Mutating a nanobody against a RelE/ParE family toxin

The surface this nanobody covered ran from a helix rich in arginine, across an exposed phenylalanine and a short loop, to a largely nonpolar stretch of strand. It belongs to a RelE/ParE family toxin from a type II toxin-antitoxin system of Maricaulis sp. All structures and changes in binding described here were computed, and none was measured.

Target: MKLALSKRARADYKAIRAYSLKQFGLQQAAAYRERFETAFERLLAFPESGAPSDTVASGLRRLPVGRHCVFYPLTAGEVRIVAILHQRQLPDDV

Starting nanobody: DVQLVESGGGLVQPGGSLRLSCAASESYMNYELYAWYRQGPGEQRELVAVIWRAVYEAYADSVKGRFTISRDNAKNMVYLLMSNLRPEDTAVYYCNRADGHPWGQGTQVTVSS

Backbone model:
């Protein structure tokens, strides 16, 4: 099982890290980055742990991480992260 | 930081029931995706159930219809109600966030025939 970030997802992640550093300082930004890195490792071990997000795209899953969600399709042999969006950009649950 | 502590394991007979508890030290647990995992002797850890908010729960095929995941946000608790237990459910059970934290010690469930 391999994990990959799309060009868009790498840009999202970089922007999130830059914003976190500017807004909350080095220590909090580092802690938030570690949360994402641990989430990526957990997805490699348990790819089906994310919630279905079929309303966005068939077969798409989302994993909440802090105030963001990581979006990924689940395909054979690969977890491919296609976007990382702030939770305010997600559909409300009810 | 966040601590997750599993409890409620024990020895039960086949067909019995147990409720496992996971105490979380965080407020706003509703915004996190929590999961129960288990690891039997000589086996890899496997996903058992997940819960997120009031809108998503899912189960491994081996436990569907027998296990129910739930939560109590006021008490910062996640539960796994296990019914109709079988010897193959014998494992150490772990609670964690789906974005991953260090694993706790877990709680042993033994179903003895």
């Amino acid at each position: 099982m391999k994990l990959a970030l799309s060009k868009r997802a790498r840009a999202d992640y970089k922007a999130i890290r830059a914003y976190s550093l500017k807004q909350f300082g080095l220590q909090q930004a580092a802690a938030y980055r570690e949360r994402f890195e641990t989430a990526f490792e957990r997805l490699l071990a348990f790819p089906e742990s994310g919630a279905p997000s079929d309303t966005v795209a068939s077969g798409l899953r989302r994993l909440p991480v802090g105030r963001h969600c990581v979006f990924y399709p689940l395909t054979a042999g690969e977890v491919r992260i296609v976007a990382i969006l702030h939770q305010r950009q997600l559909p409300d649950d009810v | 930081d966040v601590q997750l502590v599993e409890s409620g394991g024990g020895l039960v007979q086949p067909g019995g029931s147990l409720r496992l508890s996971c105490a979380a030290s965080e407020s706003y647990m509703n915004y996190e995706l929590y999961a129960w995992y288990r690891q039997g002797p000589g086996e890899q850890r496997e996903l058992v159930a997940v819960i997120w908010r009031a809108v998503y729960e899912a189960y491994a095929d081996s436990v569907k219809g027998r296990f129910t995941i739930s939560r109590d946000n006021a008490k910062n608790m996640v539960y796994l109600l296990m019914s109709n237990l079988r010897p193959e459910d014998t494992a150490v059970y772990y609670c964690n966030r789906a974005d991953g934290h260090p694993w706790g010690q877990g709680t042993q469930v033994t179903v003895s025939s």

Residues are numbered sequentially along each chain, not by an antibody scheme. Mutations are always in the nanobody, and each mutant was compared with the baseline, the best design up to that point.

Mutant 1. In this nanobody, Glu32→Lys/Tyr56→Asp/Asp99→Ser sharply reduced predicted binding, leaving no reliable pose. Glu32 in CDR1 and Asp99 in CDR3 had both formed salt bridges with the target's Arg35, while Tyr56 in CDR2 lay against its Ala51 and Pro52. Removing both acids and adding a lysine probably turned attraction to Arg35 into repulsion.

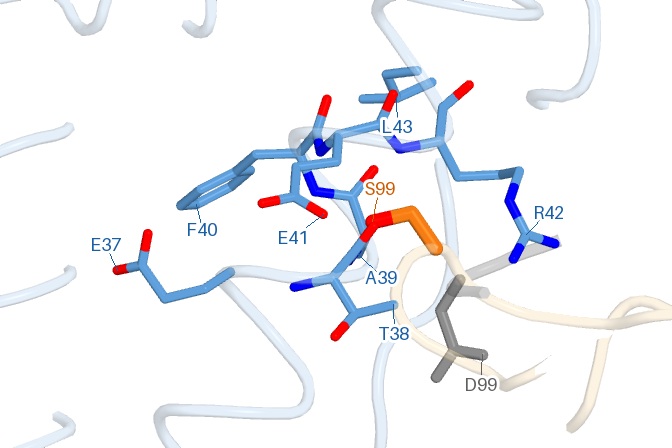
Asp99→Ser (old side chain gray, new orange) overlaid on the earlier pose, with target residues including Thr38, Ala39 and Arg42 in blue. Here and below, any dashes link polar atoms that lie close in one sampled model; the discussion ignores those that don't recur across predictions.

Mutant 2. Here's what Glu32→Asn/Leu33→His did: it lowered predicted affinity greatly, and the placement became uncertain. Asparagine gave up the charge that paired with the toxin's Arg35, and histidine put a polar ring where CDR1's Leu33 had rested on the toxin's Pro64. Either could have been responsible.

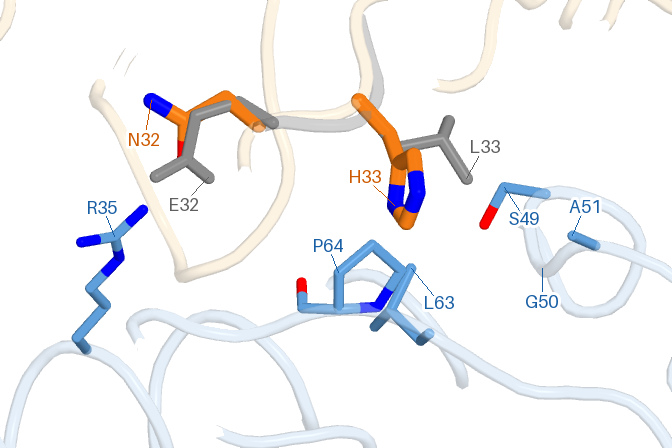
Glu32→Asn/Leu33→His overlaid on the earlier pose near target Arg35, Leu63 and Pro64.

Mutant 3. With Arg53→Gln/Tyr56→Phe/Ala98→Ile, modelled binding came out far weaker than the baseline, without a trustworthy pose. Glutamine could not keep CDR2's salt bridge to target Asp93, and phenylalanine lacked the hydroxyl for Tyr56's hydrogen bond to the target's Gly50 backbone. Isoleucine may also have crowded the spot where CDR3's Ala98 grazed target Arg42, Ser49 and Leu63.

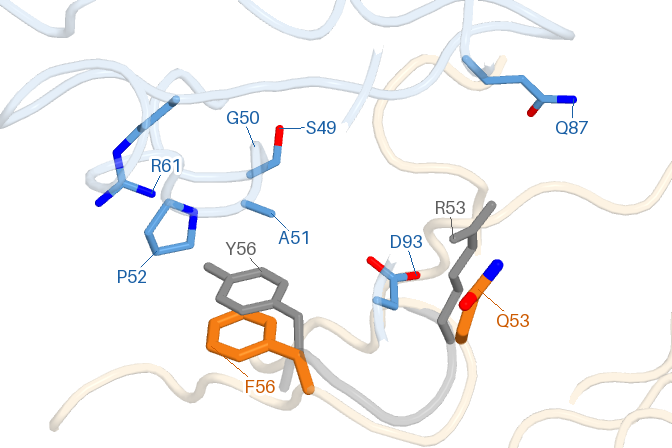
Arg53→Gln/Tyr56→Phe overlaid on the earlier pose near target Gly50, Pro52 and Asp93.

Mutant 4. Once Val50→Tyr/Asp99→Trp was introduced, the predicted interaction weakened severely and its geometry was left in doubt. Val50 in CDR2 had sat against target Ser49, and Asp99 against target Arg35, Ala39 and Val65. Large aromatics plausibly fitted these spaces poorly, and tryptophan could not form the salt bridge.

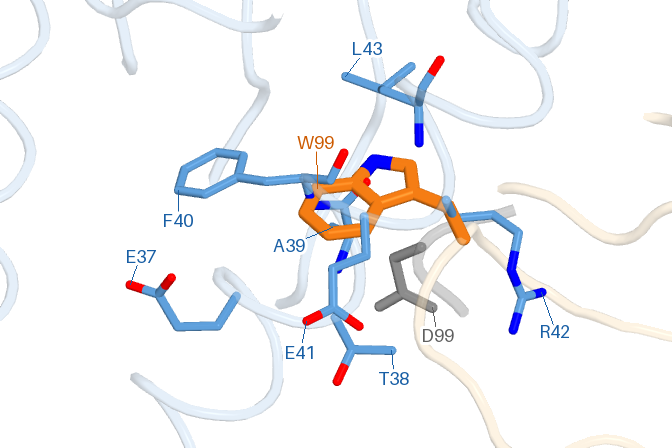
Asp99→Trp overlaid on the earlier pose beside target Thr38, Ala39 and Arg42.

Mutant 5. Leu33→Arg/Ala98→Asp cut predicted binding steeply, and no convincing complex emerged. Both mutations put charges near the target's nonpolar Leu63 and Pro64. Burying a charge strips away its water, a likely cost here even with target Arg42 near the new aspartate.

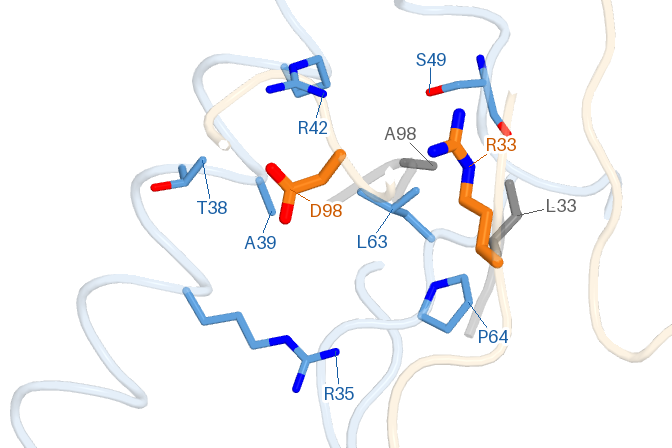
Leu33→Arg/Ala98→Asp overlaid on the earlier pose near target Arg42, Leu63 and Pro64.

Mutant 6. As for Asn96→Gly/Gly100→Glu, it lowered computed affinity drastically, with no dependable pose. Both original CDR3 residues only brushed the toxin, around Arg42, so lost contacts hardly explain the result. Moving a glycine may have changed the loop's preferred shape.

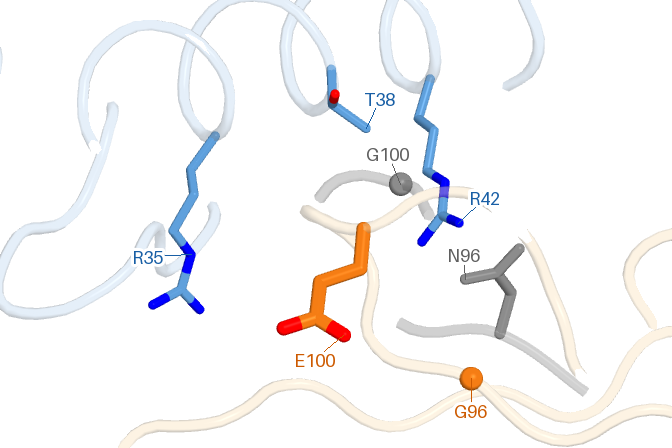
Asn96→Gly/Gly100→Glu near target Arg35, Thr38 and Arg42.

Mutant 7. With Tyr31→Asn/Glu32→Asn/Val50→Thr, predicted binding came out stronger, and this became the baseline. Asn31 lightly touched target Pro64, as the tyrosine had, and also reached Gly66 and Gln87. Asn32 held target Arg35 by a hydrogen bond in place of the salt bridge. Thr50 eased away from target Ser49, while framework Leu47 shifted from Ser49 to Phe46, a better chemical match for leucine. No single mutation can be credited, but Asn32's presence here makes His33 the likelier problem in mutant 2.

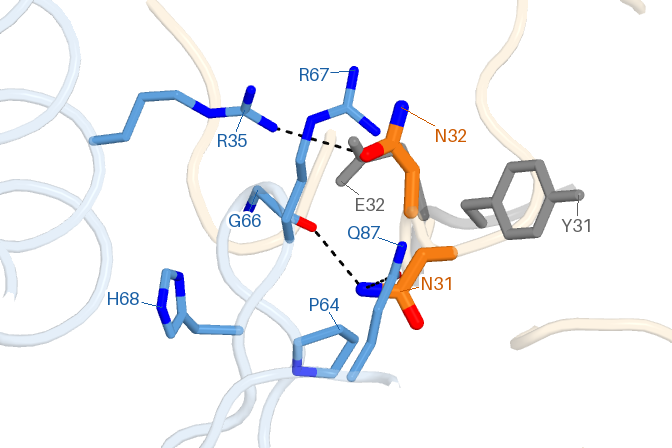
Tyr31→Asn/Glu32→Asn near target Arg35, Pro64, Gly66 and Gln87.

Mutant 8. Once Leu33→Phe/Tyr56→Asp/Asn96→Phe was introduced, the modelled interaction became much weaker and the pose unreliable. Phenylalanines added bulk beside target Pro64 and Arg42, while aspartate replaced the ring on target Ala51 and Pro52 with a charge. Crowding and poor solvation are both possible causes.

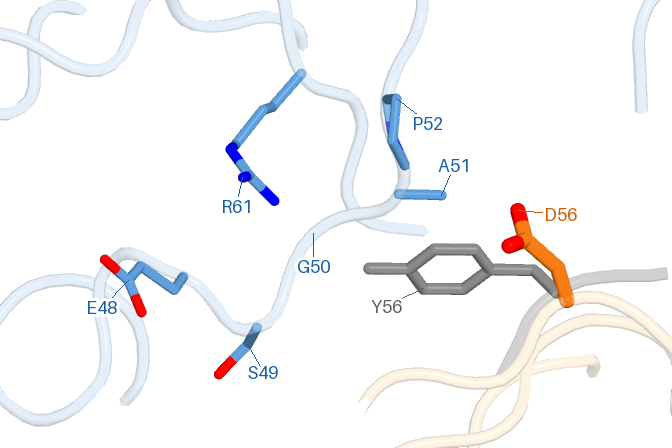
Tyr56→Asp overlaid on the earlier pose beside target Gly50, Ala51 and Pro52.

Mutant 9. In this nanobody, Thr50→Arg/Arg53→Thr/Val55→Leu strongly reduced predicted binding, with no credible docking. CDR2's Arg53 and Val55 had both leaned on target Val94 in the baseline, and the mutations reshaped that contact. A long, charged arginine may also have lacked room where Thr50 skimmed target Ser49.

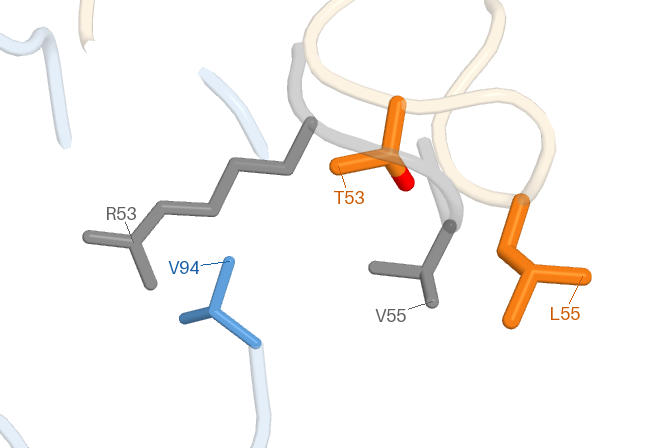
Arg53→Thr/Val55→Leu overlaid on the earlier pose beside target Val94.

Mutant 10. Here's what Leu33→Met/Arg53→Lys/Tyr56→Lys did: it lowered expected affinity a great deal and left the pose unsettled. The first two swaps were conservative, though they altered the shapes meeting target Pro64 and Val94. Lys56 brought a positive charge to the nonpolar Ala51 and Pro52 of the toxin, a possible but unisolated cause.

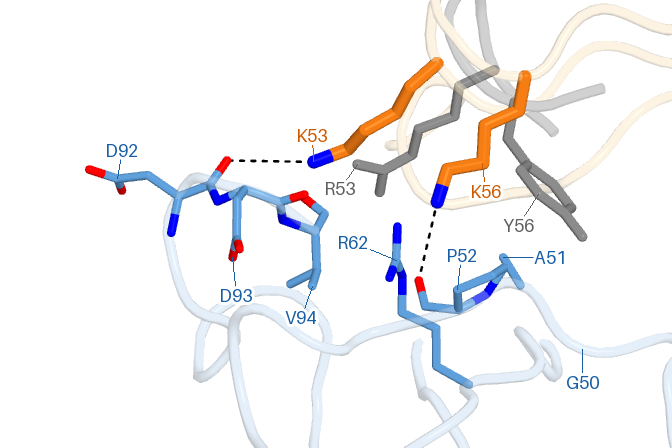
Arg53→Lys/Tyr56→Lys near target Ala51, Pro52, Arg62 and Val94.

Mutant 11. With Tyr56→Ala/Gly100→Leu, computed binding came out stronger than the baseline, and both mutations were carried forward. Ala56 gave up all the tyrosine's steady contacts, and Val55 left target Val94. In exchange, the nanobody's Glu57 settled on target Ala51 and Thr50 on Ser49. Target Arg42 gained hydrogen bonds from the backbone of Leu100, where glycine had made only a glancing contact, and from framework Tyr37. The gain may reflect this reseating more than either new side chain. Tyr56 was evidently dispensable, so its loss alone is an unlikely explanation for earlier drops.

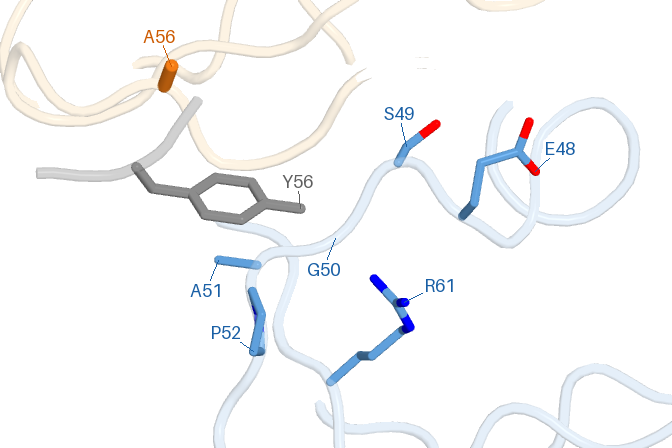
Tyr56→Ala beside target Ser49, Gly50, Ala51 and Pro52.

Mutant 12. Once Asn96→Trp/Ala98→Asp was introduced, the predicted interaction weakened greatly, and no pose could be trusted. Asn96 had lain at the edge of target Arg42, and Ala98 close to Thr38, Ala39, Arg42 and Leu63. Adding bulk and charge probably disturbed how CDR3 sat against the helix.

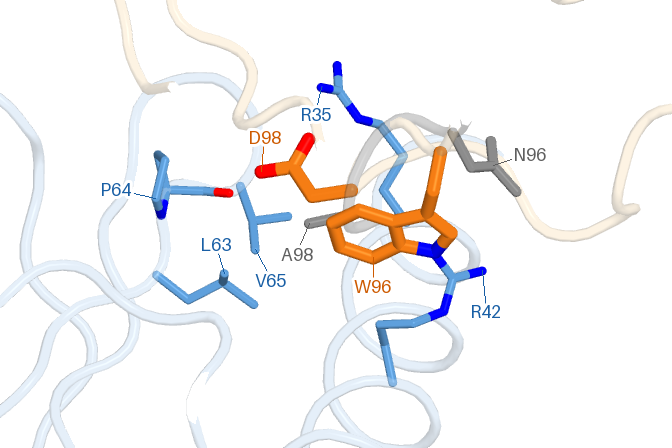
Asn96→Trp/Ala98→Asp overlaid on the earlier pose near target Arg35, Arg42 and Leu63.

Mutant 13. Asp99→Tyr/Leu100→His reduced modelled binding sharply, leaving the arrangement uncertain. Tyrosine removed the remaining salt bridge to target Arg35. Leu100 had bonded to target Arg42 through its backbone, which histidine could in principle also do, making position 99 the more obvious suspect.

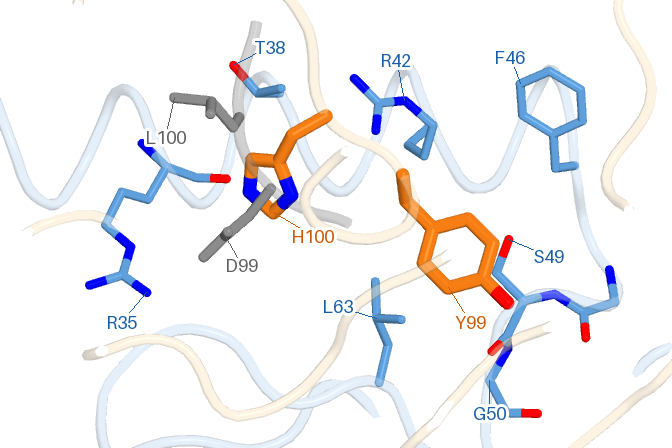
Asp99→Tyr/Leu100→His overlaid on the earlier pose near target Arg35, Thr38 and Arg42.

Mutant 14. As for Asn30→Thr/Trp52→Asp/Asp99→Glu, it lowered predicted affinity steeply and gave no reliable complex. CDR1's Asn30 had no lasting contact, but CDR2's Trp52 had spanned target Ala51, Arg62, Pro64 and Cys69, an area aspartate is too small and polar to cover. Glu99 kept the charge, though its extra length may have misplaced it.

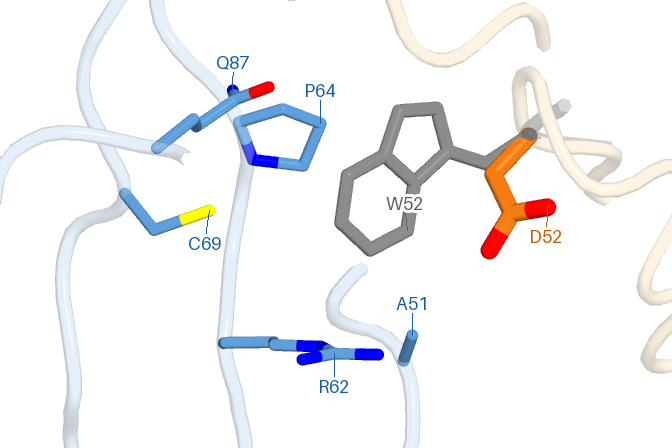
Trp52→Asp overlaid on the earlier pose among target Ala51, Arg62, Pro64 and Cys69.

Mutant 15. With Asn31→Met/Ala98→Trp/Leu100→His, predicted binding came out far weaker than the baseline. Trp98 pressed against target Ala39, Arg42, Leu43 and Leu63, far more than alanine had, and its backbone bonded to Arg42. His100 kept its own backbone bond, and Met31 stayed peripheral. However, the nanobody lost its hydrogen bonds from Asn32 to target Arg35 and from Tyr37 to Arg42, along with framework Arg45's contact on Phe46. The tryptophan may have gained local contact by wedging the rest of the interface apart.

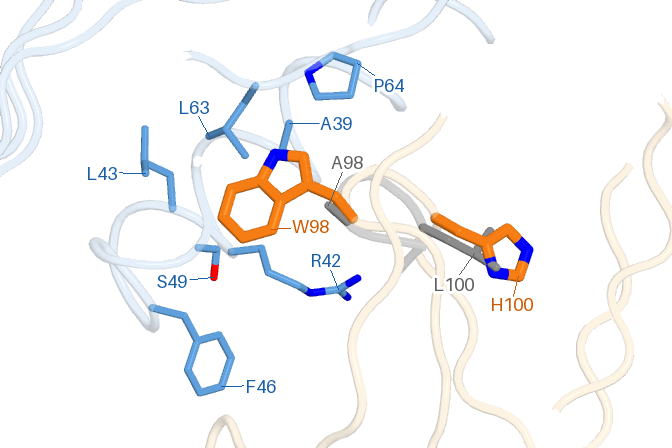
Ala98→Trp/Leu100→His near target Ala39, Arg42, Leu43 and Leu63.

Mutant 16. Once Asn30→Ser/Leu33→Asp was introduced, the computed interaction weakened severely, with the placement in doubt. Asn30 had no steady partner, whereas Leu33 covered target Leu63 and Pro64. An acid on that greasy patch was the likelier cause.

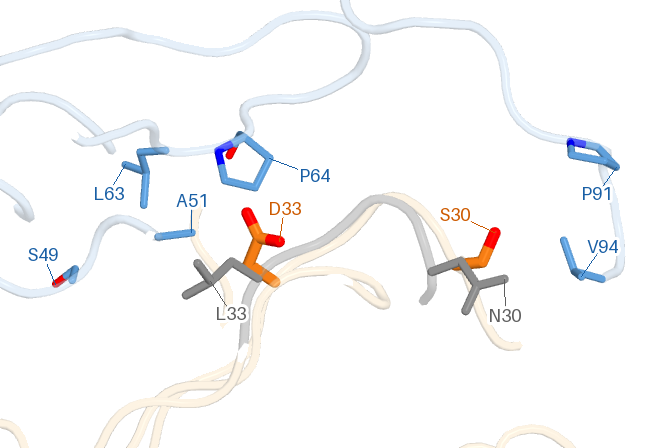
Asn30→Ser/Leu33→Asp overlaid on the earlier pose near target Leu63 and Pro64.

Mutant 17. In this nanobody, Arg97→Glu/Leu100→Asp/His101→Trp greatly reduced predicted binding and yielded no convincing pose. CDR3's Arg97 had sat near the like-charged target Arg35, so an acid looked favorable on charge alone. But Arg97 and Leu100 both held target Arg42 through their backbones, and His101 skirted Thr38, Glu41 and Arg42. Changing all three may have distorted the loop.

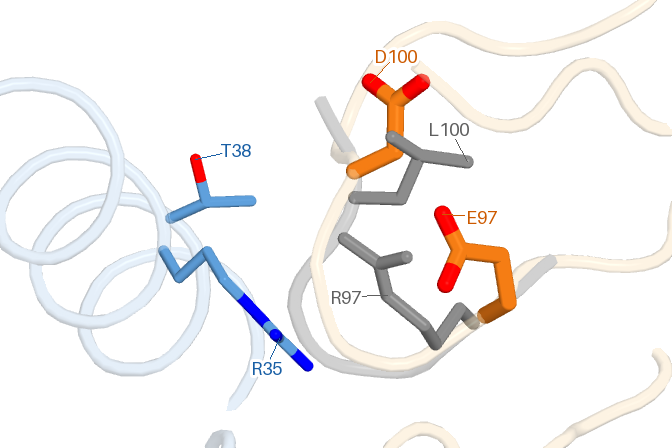
Arg97→Glu/Leu100→Asp overlaid on the earlier pose near target Arg35 and Thr38.

The best design overall was mutant 11, carrying Tyr31→Asn/Glu32→Asn/Val50→Thr/Tyr56→Ala/Gly100→Leu. Its predicted binding was far better than the starting nanobody's, although confidence in the modelled interface was only moderate.

Final nanobody: DVQLVESGGGLVQPGGSLRLSCAASESYMNNNLYAWYRQGPGEQRELVATIWRAVAEAYADSVKGRFTISRDNAKNMVYLLMSNLRPEDTAVYYCNRADLHPWGQGTQVTVSS

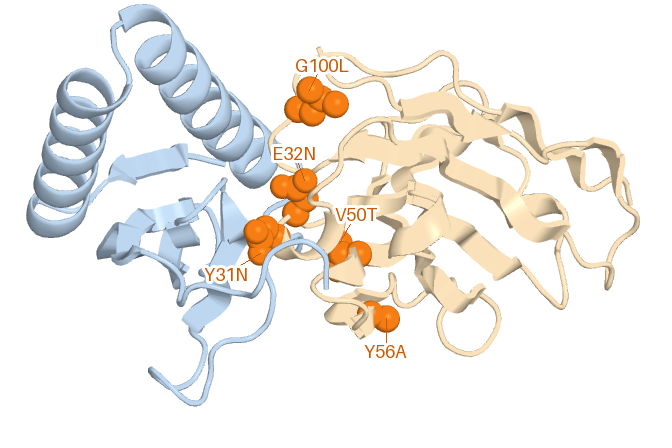
The final complex, with the target pale blue, the nanobody pale orange and the mutated side chains as orange spheres.

Every mutant combined mutations, so what this target wants has to be inferred. Along its helix, the predictions favor a short acid at nanobody position 99 and a hydrogen-bonding side chain at 32, both facing Arg35. They also favor a CDR3 backbone that meets target Arg42 at positions 97 and 100, supported by Tyr37. Framework Tyr37, Arg45, Leu47 and Trp103 surrounded target Phe46, though none was varied.

On the target's strand, the predictions favor Leu33 over Leu63 and Pro64, with the broad ring of Trp52 alongside. Small residues suited nanobody positions 50, 56 and 98. They argue against charges on the nonpolar patches, bulk at 50, 96 or 98, and acids added to CDR3 simply because the target's arginines are close.